# Tuning a nanobody against an ImmA/IrrE metallo-endopeptidase

The target is an ImmA/IrrE family metallo-endopeptidase from Actinomycetes, or possibly one domain of it.

Target sequence: MAAKIVDGVIFICASLTQAARRSALGHELEHIDRGSEHDIPDSWFRRKEEQAVDIIAARKLIELDDLVEALTWTRGLPDRECAWELWTDVHTLTVRIAHLTPDERRYLSNELERRQL

Starting nanobody sequence: EVQLVESGGRLVRTGGSLRLSCAASGSTSSIGKMGWFRQAPGKEREVVALILKSLDFPWHADFVKGRFTISRDNAKNTVYLQMNSLKPEDTAVYYCAAKDISDGRKYWGQGTQVTVSS

Modelled complex:
Amino acid sequence: MAAKIVDGVIFICASLTQAARRSALGHELEHIDRGSEHDIPDSWFRRKEEQAVDIIAARKLIELDDLVEALTWTRGLPDRECAWELWTDVHTLTVRIAHLTPDERRYLSNELERRQL
Amino acid sequence: EVQLVESGGRLVRTGGSLRLSCAASGSTSSIGKMGWFRQAPGKEREVVALILKSLDFPWHADFVKGRFTISRDNAKNTVYLQMNSLKPEDTAVYYCAAKDISDGRKYWGQGTQVTVSS
């Protein structure tokens, strides 16, 4: 289950903002009303969809415990070496960290402190 | 132990297409993530595309989106990279990679050379 647009279908993730969900649904309903035309000409909708896809991808690609282990290896630095350990790029790593839930953030902080980082 | 064997790399012209294959063998039951990395001369190895086996979820780096497509043969332990609209900057050694989710071990193939001529 991913936040991707394939043939006018959006897989909606719970981590999307309310505004992004409403915008994505409105856009897809417009395509359905217009038939088989699957044009996404609005750069605003494309940006929102891209953001949502990036968040979902980052969460799927980087499990929380793997993030803890990679940051332990790099002594708390979410740098290019950290991204390499996670088999991802710096953008995806940045997105993952930026969209940690409050519970995930607390867990990560506690684990790093326990490991004296 | 897991072995990865790449094939399909060759010289192609700008705008051309190429399909890479990677066959996995050995103790593959715990492999949950597979994908393609590349390394151009003088550059660091970088991730190109990944696929999560259990979710059948493909992911592509931004610099190849719309041009490259990763896929997996569900009946085989094989992943593919379909490369379209090739550019000279795609010239690199392409490596197949796999990650064992039970112990975190990472496996690499020998690499296959892709050269895109102008």
């Amino acid at each position: 289950m991913a936040a991707k647009i394939v043939d006018g279908v959006i897989f909606i993730c719970a981590s999307l903002t309310q505004a992004a969900r409403r915008s994505a649904l409105g856009h897809e309903l417009e395509h359905i009303d217009r038939g088989s035309e699957h044009d996404i000409p609005d750069s605003w909708f494309r940006r929102k969809e891209e953001q949502a896809v990036d968040i979902i991808a980052a969460r799927k690609l980087i499990e929380l415990d793997d993030l803890v282990e990679a940051l332990t290896w790099t002594r708390g630095l979410p740098d290019r070496e950290c991204a390499w350990e996670l088999w991802t790029d710096v953008h995806t790593l940045t997105v993952r960290i930026a969209h940690l839930t409050p519970d995930e953030r607390r867990y990560l902080s506690n684990e790093l402190e326990r490991r004296q980082l | 132990e897991v072995q990865l064997v790449e094939s399909g790399g060759r010289l192609v012209r700008t705008g051309g297409s190429l399909r890479l294959s990677c066959a996995a063998s050995g103790s593959t039951s715990s492999i949950g993530k597979m994908g393609w990395f590349r390394q151009a001369p003088g550059k660091e190895r970088e991730v190109v595309a990944l696929i999560l086996k259990s979710l059948d979820f493909p992911w592509h780096a931004d610099f190849v989106k719309g041009r490259f497509t990763i896929s997996r043969d569900n009946a085989k332990n094989t992943v593919y990279l379909q490369m379209n609209s090739l550019k000279p900057e795609d010239t690199a050694v392409y490596y197949c990679a796999a990650k064992d989710i039970s112990d975190g071990r990472k496996y690499w193939g020998q690499g296959t050379q892709v050269t895109v001529s102008s």

The site on the target combines helical residues, including A57, K60, L61, D66, W84 and E85, with a loop carrying W87, T88 and D89. It thus offers two tryptophans and a leucine among charged side chains. The 118-residue nanobody meets it with all three CDR loops and part of its framework. Numbering is sequential along each chain and follows no antibody scheme.

Every structure and outcome here is computed, with each substitution's effect inferred from a predicted interface rather than measured. Each mutant is built from and compared with the reference, the best design so far, which is initially the starting nanobody.

## F57R

Would swapping the reference for the F57R mutant improve predicted binding?

Result: No, it is a setback. In the reference, F57 of CDR2 rests against target A57 and K60, whereas the mutant has no reliable bound arrangement. Arginine probably suits this spot poorly because it replaces a nonpolar ring with a positive charge beside a lysine.

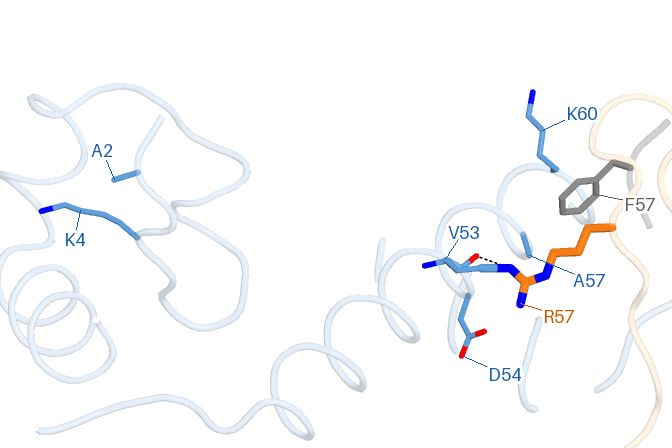
F57R is shown with the old side chain gray, the new one orange and target residues, including D54, A57 and K60, blue. Each close-up shows one of several predicted models, with close polar atoms joined by dashes; the text goes by what most predictions agree on, which may be fewer bonds.

## K106H and Y107V

What happens to predicted binding if we go with K106H and Y107V?

Result: It gets weaker. In CDR3, K106 forms a salt bridge with target E85, hydrogen-bonds to that residue's backbone and lies against target W87. Its neighbour Y107 makes no lasting contact. The mutant cannot be placed with confidence. Histidine is shorter than lysine and mostly uncharged, making it a plausible cause, but the two substitutions are not separated.

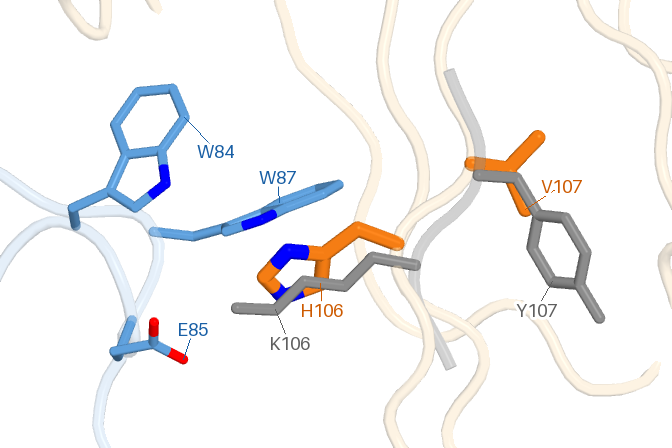
The K106H and Y107V mutant is shown near target W84, E85 and W87.

## S102V

Is S102V predicted to be harmful or helpful?

Result: Neither, apparently. This CDR3 position has no consistent contact with the target as serine or as valine, so the added nonpolar surface seems to have nothing to meet. The reference stays.

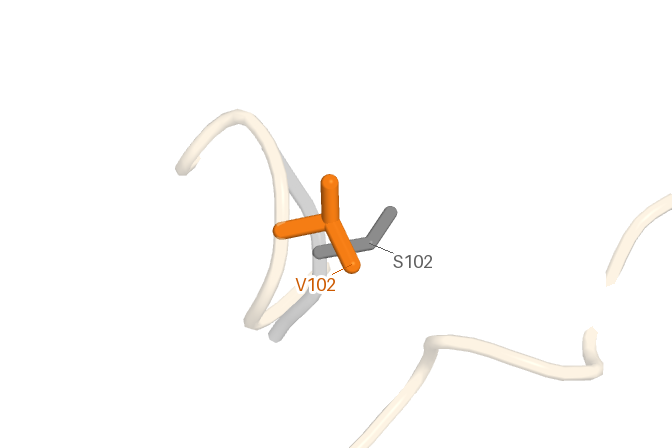
S102V is shown with no target residue close enough to draw.

## Y107F

Is the Y107F mutant expected to bind worse than the reference?

Result: No, they are comparable. Neither ring at this CDR3 position steadily touches the target, which may be why the hydroxyl is dispensable. Binder K33 picks up a contact with target W87 without evident benefit, and Y107 is retained.

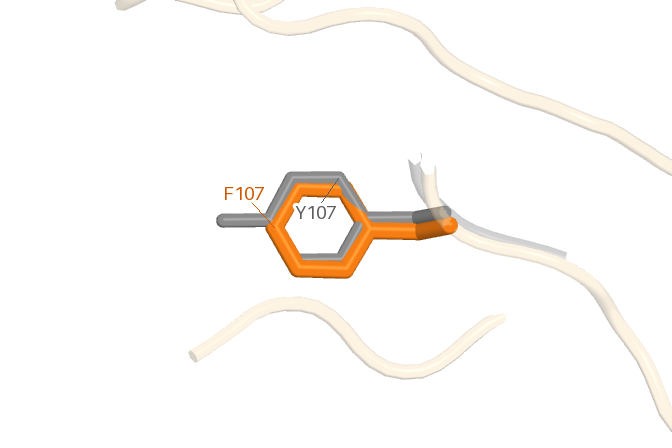
Y107F appears without target residues, as none lies near enough.

## W59V

Would the W59V mutant give us a better predicted binder?

Result: No, it is a step back. W59 of CDR2 sits against target L61 and D89. A small, branched valine probably cannot cover the same surface, and the model finds no convincing way to seat the mutant.

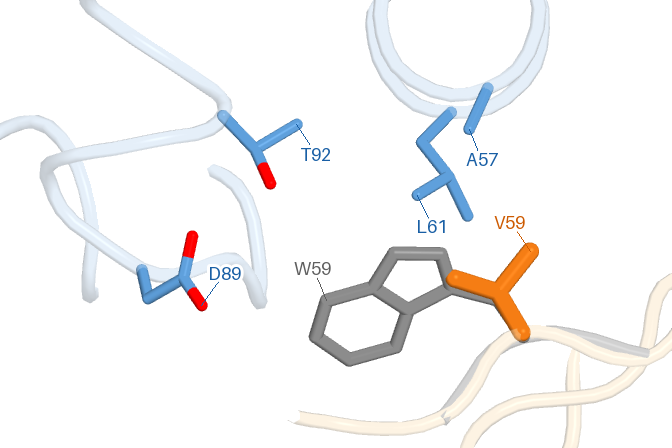
W59V is laid onto the earlier design's pose beside target A57, L61, D89 and T92.

## F57L and K106R

How does modelled binding respond to F57L together with K106R?

Result: It weakens. Both substitutions look conservative, yet the mutant's placement is uncertain. Leucine stays nonpolar but lacks the CDR2 ring that meets target A57 and K60. Arginine stays positive but reshapes the CDR3 tip that engages target E85. Either or both could be responsible.

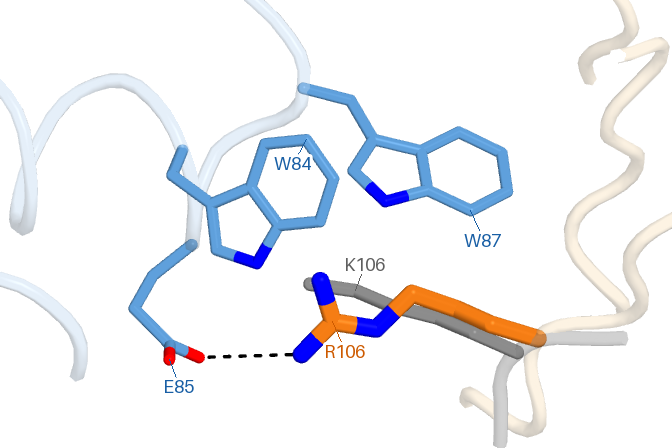
K106R is shown beside target W84, E85 and W87.

## K99I

Does K99I harm or help in the prediction?

Result: It apparently harms. K99 of CDR3 does two jobs, pairing its charge with target D66 and leaning on target W87. Isoleucine cannot form that salt bridge and has less reach, which may explain why no dependable complex emerges.

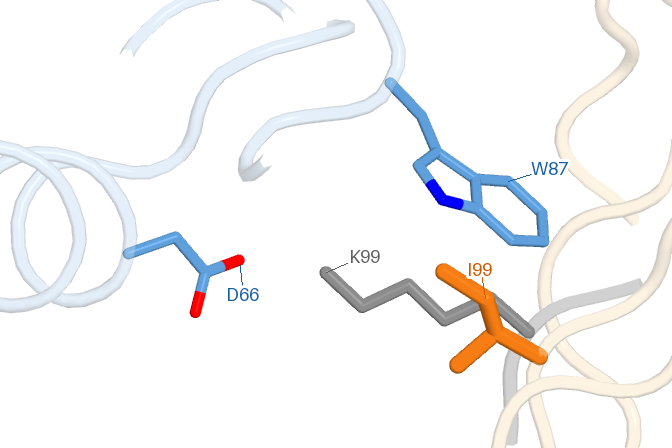
K99I is shown with target D66 and W87.

## K99W

Is the K99W mutant a worse predicted binder than the reference?

Result: Yes, it is worse. A tryptophan in CDR3 could in principle stack on target W87, but the model yields no trustworthy pose. As with isoleucine, nonpolar surface seems a poor trade for a flexible lysine that also reaches target D66.

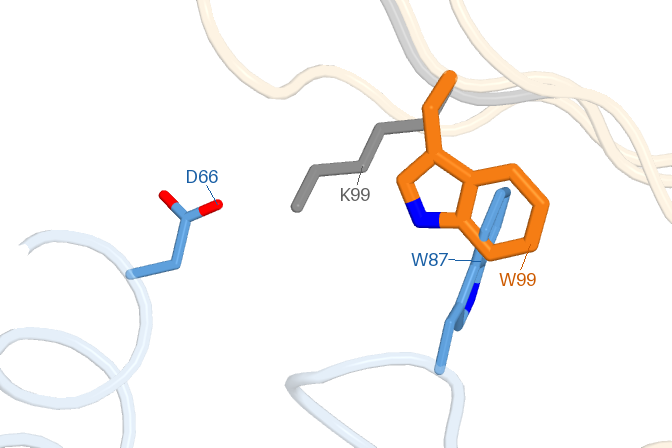
K99W is laid onto the earlier design's pose near target D66 and W87.

## W59F

Would replacing the reference with the W59F mutant improve computed binding?

Result: No, this is a setback. Position 59 of CDR2 remains aromatic, but the docking becomes uncertain. Since valine also falls short, the surface at target L61 and D89 appears to favor tryptophan's full double ring.

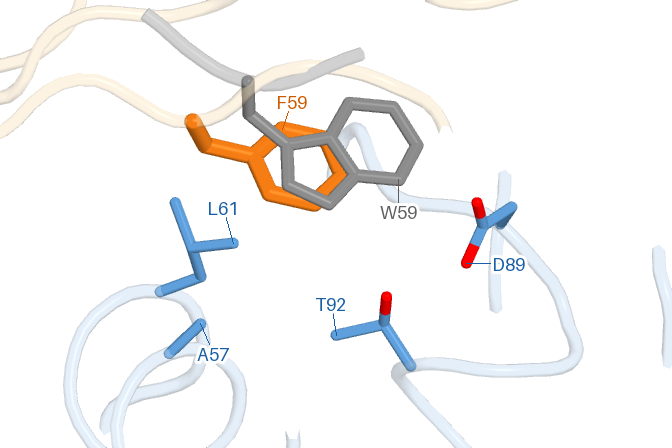
W59F is shown among target A57, L61, D89 and T92.

## K106Y

What does K106Y do to predicted binding?

Result: Binding is predicted to weaken. Tyrosine might still lie against target W87, but it cannot reproduce the CDR3 lysine's salt bridge to target E85. The mutant has no well-defined pose, and this single substitution shows that position 106 is sensitive on its own.

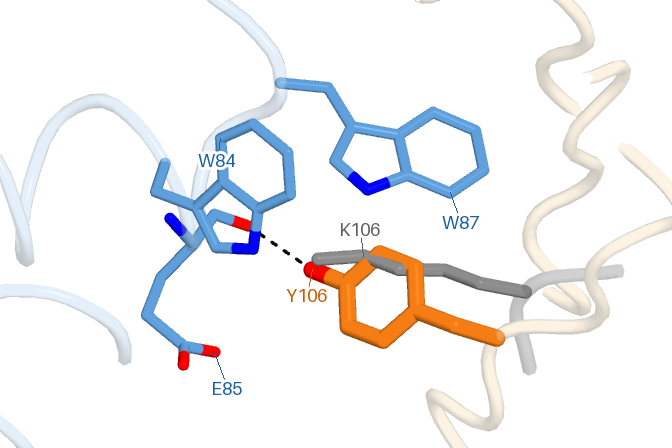
K106Y is shown next to target W84, E85 and W87.

## L52K

Is L52K harmful or helpful to modelled binding?

Result: Harmful, apparently. L52 of CDR2 nestles against target K60 and L61, while the lysine mutant cannot be docked reliably. A positive charge is probably unwelcome between another lysine and a nonpolar leucine.

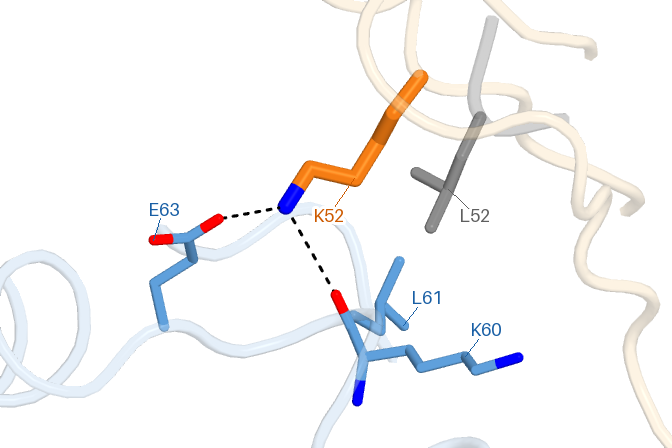
L52K is shown with target K60, L61 and E63.

## K53L

Is the K53L mutant predicted to bind worse than the reference?

Result: No, it is better, and it becomes the reference. Neither lysine nor leucine at this CDR2 position keeps a contact with the target, so the contacts do not explain the gain.

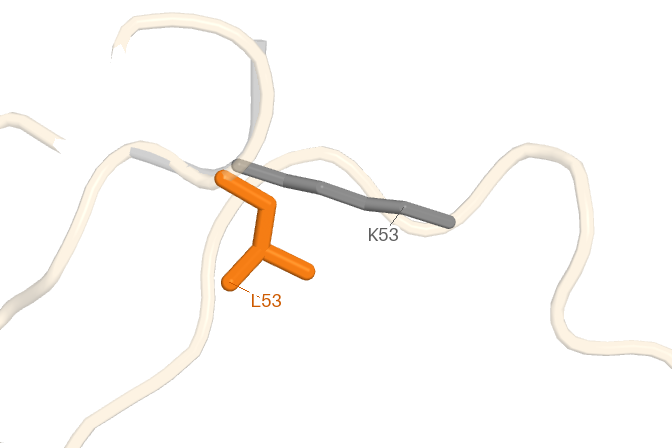
K53L is shown with no target residue within drawing range.

## L50W

Would trading the reference for the L50W mutant improve predicted binding?

Result: No, it is a large setback. In the current reference, L50 of CDR2 touches target W87. Tryptophan leaves the complex without a credible pose, plausibly because its rigid rings need more room than this spot offers.

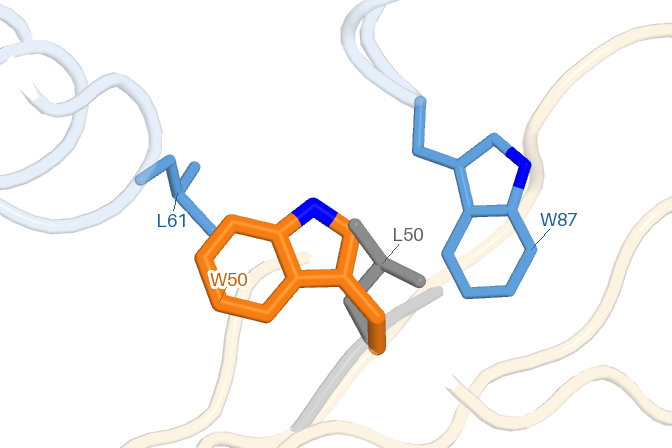
L50W is laid onto the earlier design's pose beside target L61 and W87.

## K106I

What happens to computed binding with K106I?

Result: It gets much weaker. In this reference, the CDR3 lysine hydrogen-bonds to the backbone of target E85 and rests on target W87. Isoleucine's side chain has neither a hydrogen-bond donor nor a charge, and the mutant's position is unresolved. Nonpolar contact alone seems insufficient here.

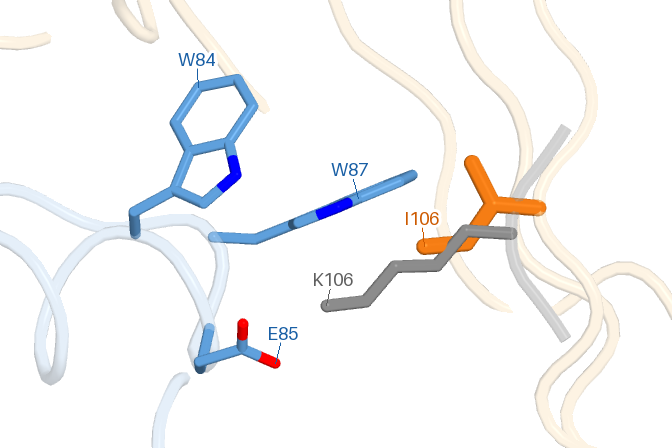
K106I is shown near target W84, E85 and W87.

## K99G

Should we expect K99G to be harmful or helpful?

Result: Harmful, according to the prediction. Glycine gives up the CDR3 salt bridge to target D66 and only grazes target W87. Binder K33 also loses its hydrogen bond to the backbone of target L61, suggesting that removing one side chain can loosen other parts of the interface.

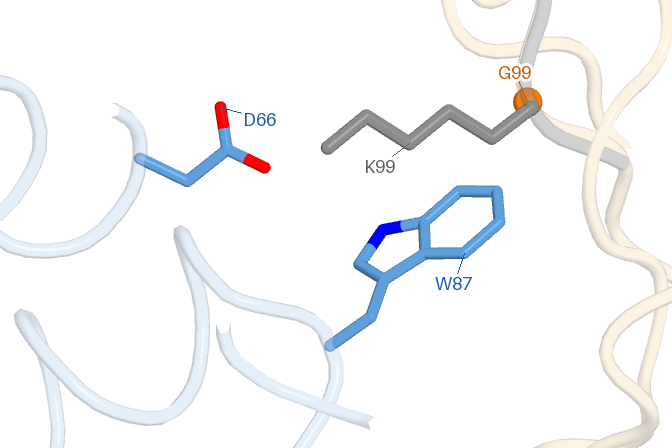
K99G is shown alongside target D66 and W87.

## L50I

Does the L50I mutant bind worse than the reference in the model?

Result: No, it does better, and L50I is carried forward with K53L. Isoleucine keeps this CDR2 position against target W87 and adds target L61. Given tryptophan's poor showing, shape appears more useful here than bulk.

Elsewhere, binder W59 gains contact with target T88 and a hydrogen bond to target T92. There are apparent costs too: binder D62 approaches the like-charged target D89, binder K33 loses its bond to the target L61 backbone, and binder K99 loses its salt bridge to target D66.

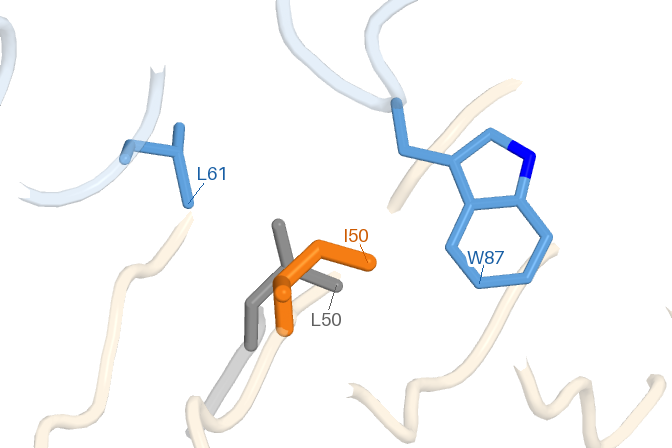
L50I is shown with target L61 and W87.

## M34V and P58T

Would adopting M34V and P58T together improve predicted binding?

Result: Yes, it is an improvement, and both join the reference. Position 34 in CDR1 and position 58 in CDR2 make no regular target contact before or after, but residues near them change partners. Binder K33 now hydrogen-bonds to the backbones of target L61 and L86, and binder L55 meets target K60.

Binder W59 lets go of target T88 and T92, while binder D62 no longer sits close to target D89. The pair may work by adjusting how the loops sit, though neither substitution can be credited alone.

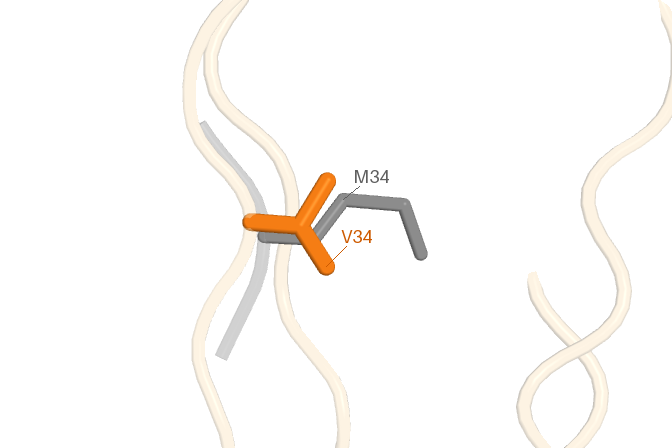
M34V is shown with no target residue near enough to include.

## L52F

What becomes of predicted binding if we choose L52F?

Result: It weakens sharply. The CDR2 leucine fits against target K60 and L61, but with phenylalanine the model settles on no reliable arrangement. Together with L52K, this suggests that the position needs both nonpolar character and modest size.

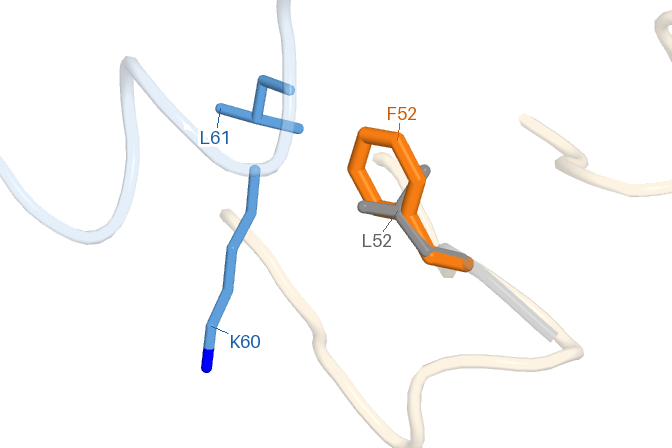
L52F is laid onto the earlier design's pose next to target K60 and L61.

## I101V and K106D

Are I101V and K106D together harmful or helpful to predicted binding?

Result: Harmful, apparently. In CDR3, position 101 has no stable target contact in either form. D106 still touches target W87 but loses both the salt bridge and the backbone hydrogen bond to target E85. Also gone are the links from binder K33, K99 and W108 to target L86, D66 and W87, respectively. Reversing the charge near a glutamate is the likelier cause, although it is not tested alone.

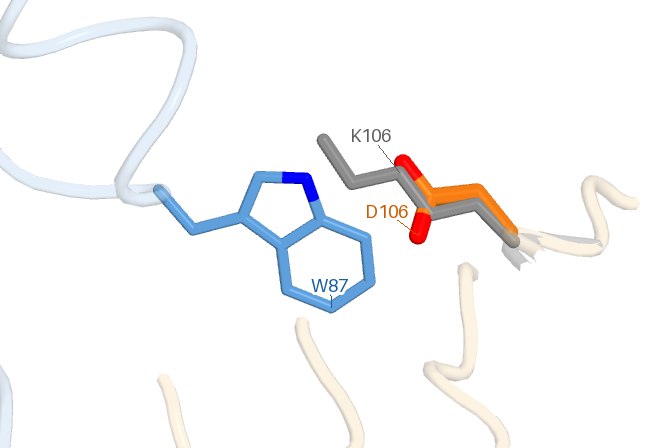
K106D is shown beside target W87, with the old binder laid onto the new pose.

## The resulting design

The best design carries M34V, L50I, K53L and P58T. It is predicted to bind far better than the starting nanobody, and its interface is modelled with confidence.

Final sequence: EVQLVESGGRLVRTGGSLRLSCAASGSTSSIGKVGWFRQAPGKEREVVAIILLSLDFTWHADFVKGRFTISRDNAKNTVYLQMNSLKPEDTAVYYCAAKDISDGRKYWGQGTQVTVSS

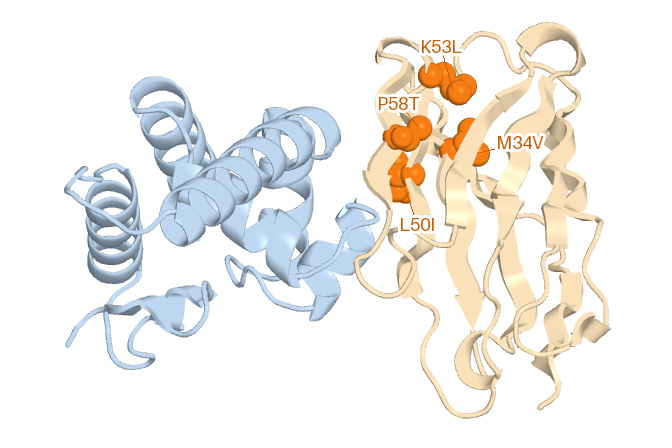
The whole final complex is shown with the target pale blue, the binder pale orange and side chains that differ from the start as orange spheres.

## What this target wants from a binder

The predictions favor broad nonpolar cover over the target's two tryptophans. Binder F37 and W108 touch both, R45 meets target W84, and K33, I50, A97, K99 and K106 gather around target W87. Binder V47 adds contact with target T88. The framework contacts, K33 and A97 are never varied, so their preferences remain untested.

Around target A57, K60 and L61, the models favor closely fitted nonpolar side chains in CDR2: isoleucine at 50, leucine at 52, phenylalanine at 57 and tryptophan at 59. They disfavor large rings at 50 or 52, positive charge at 52 or 57, and smaller side chains at 59.

Three binder lysines supply the polar links: K33 to the backbones of target L61 and L86, K99 to target D66, and K106 to target E85. Every mutant replacing K99 or K106 fares worse, probably because lysine combines a slender hydrocarbon chain with a charged tip. Overall, the predictions favor keeping these lysines and the contacting aromatics, while seeking gains through subtle changes of shape and through positions next to the contact residues.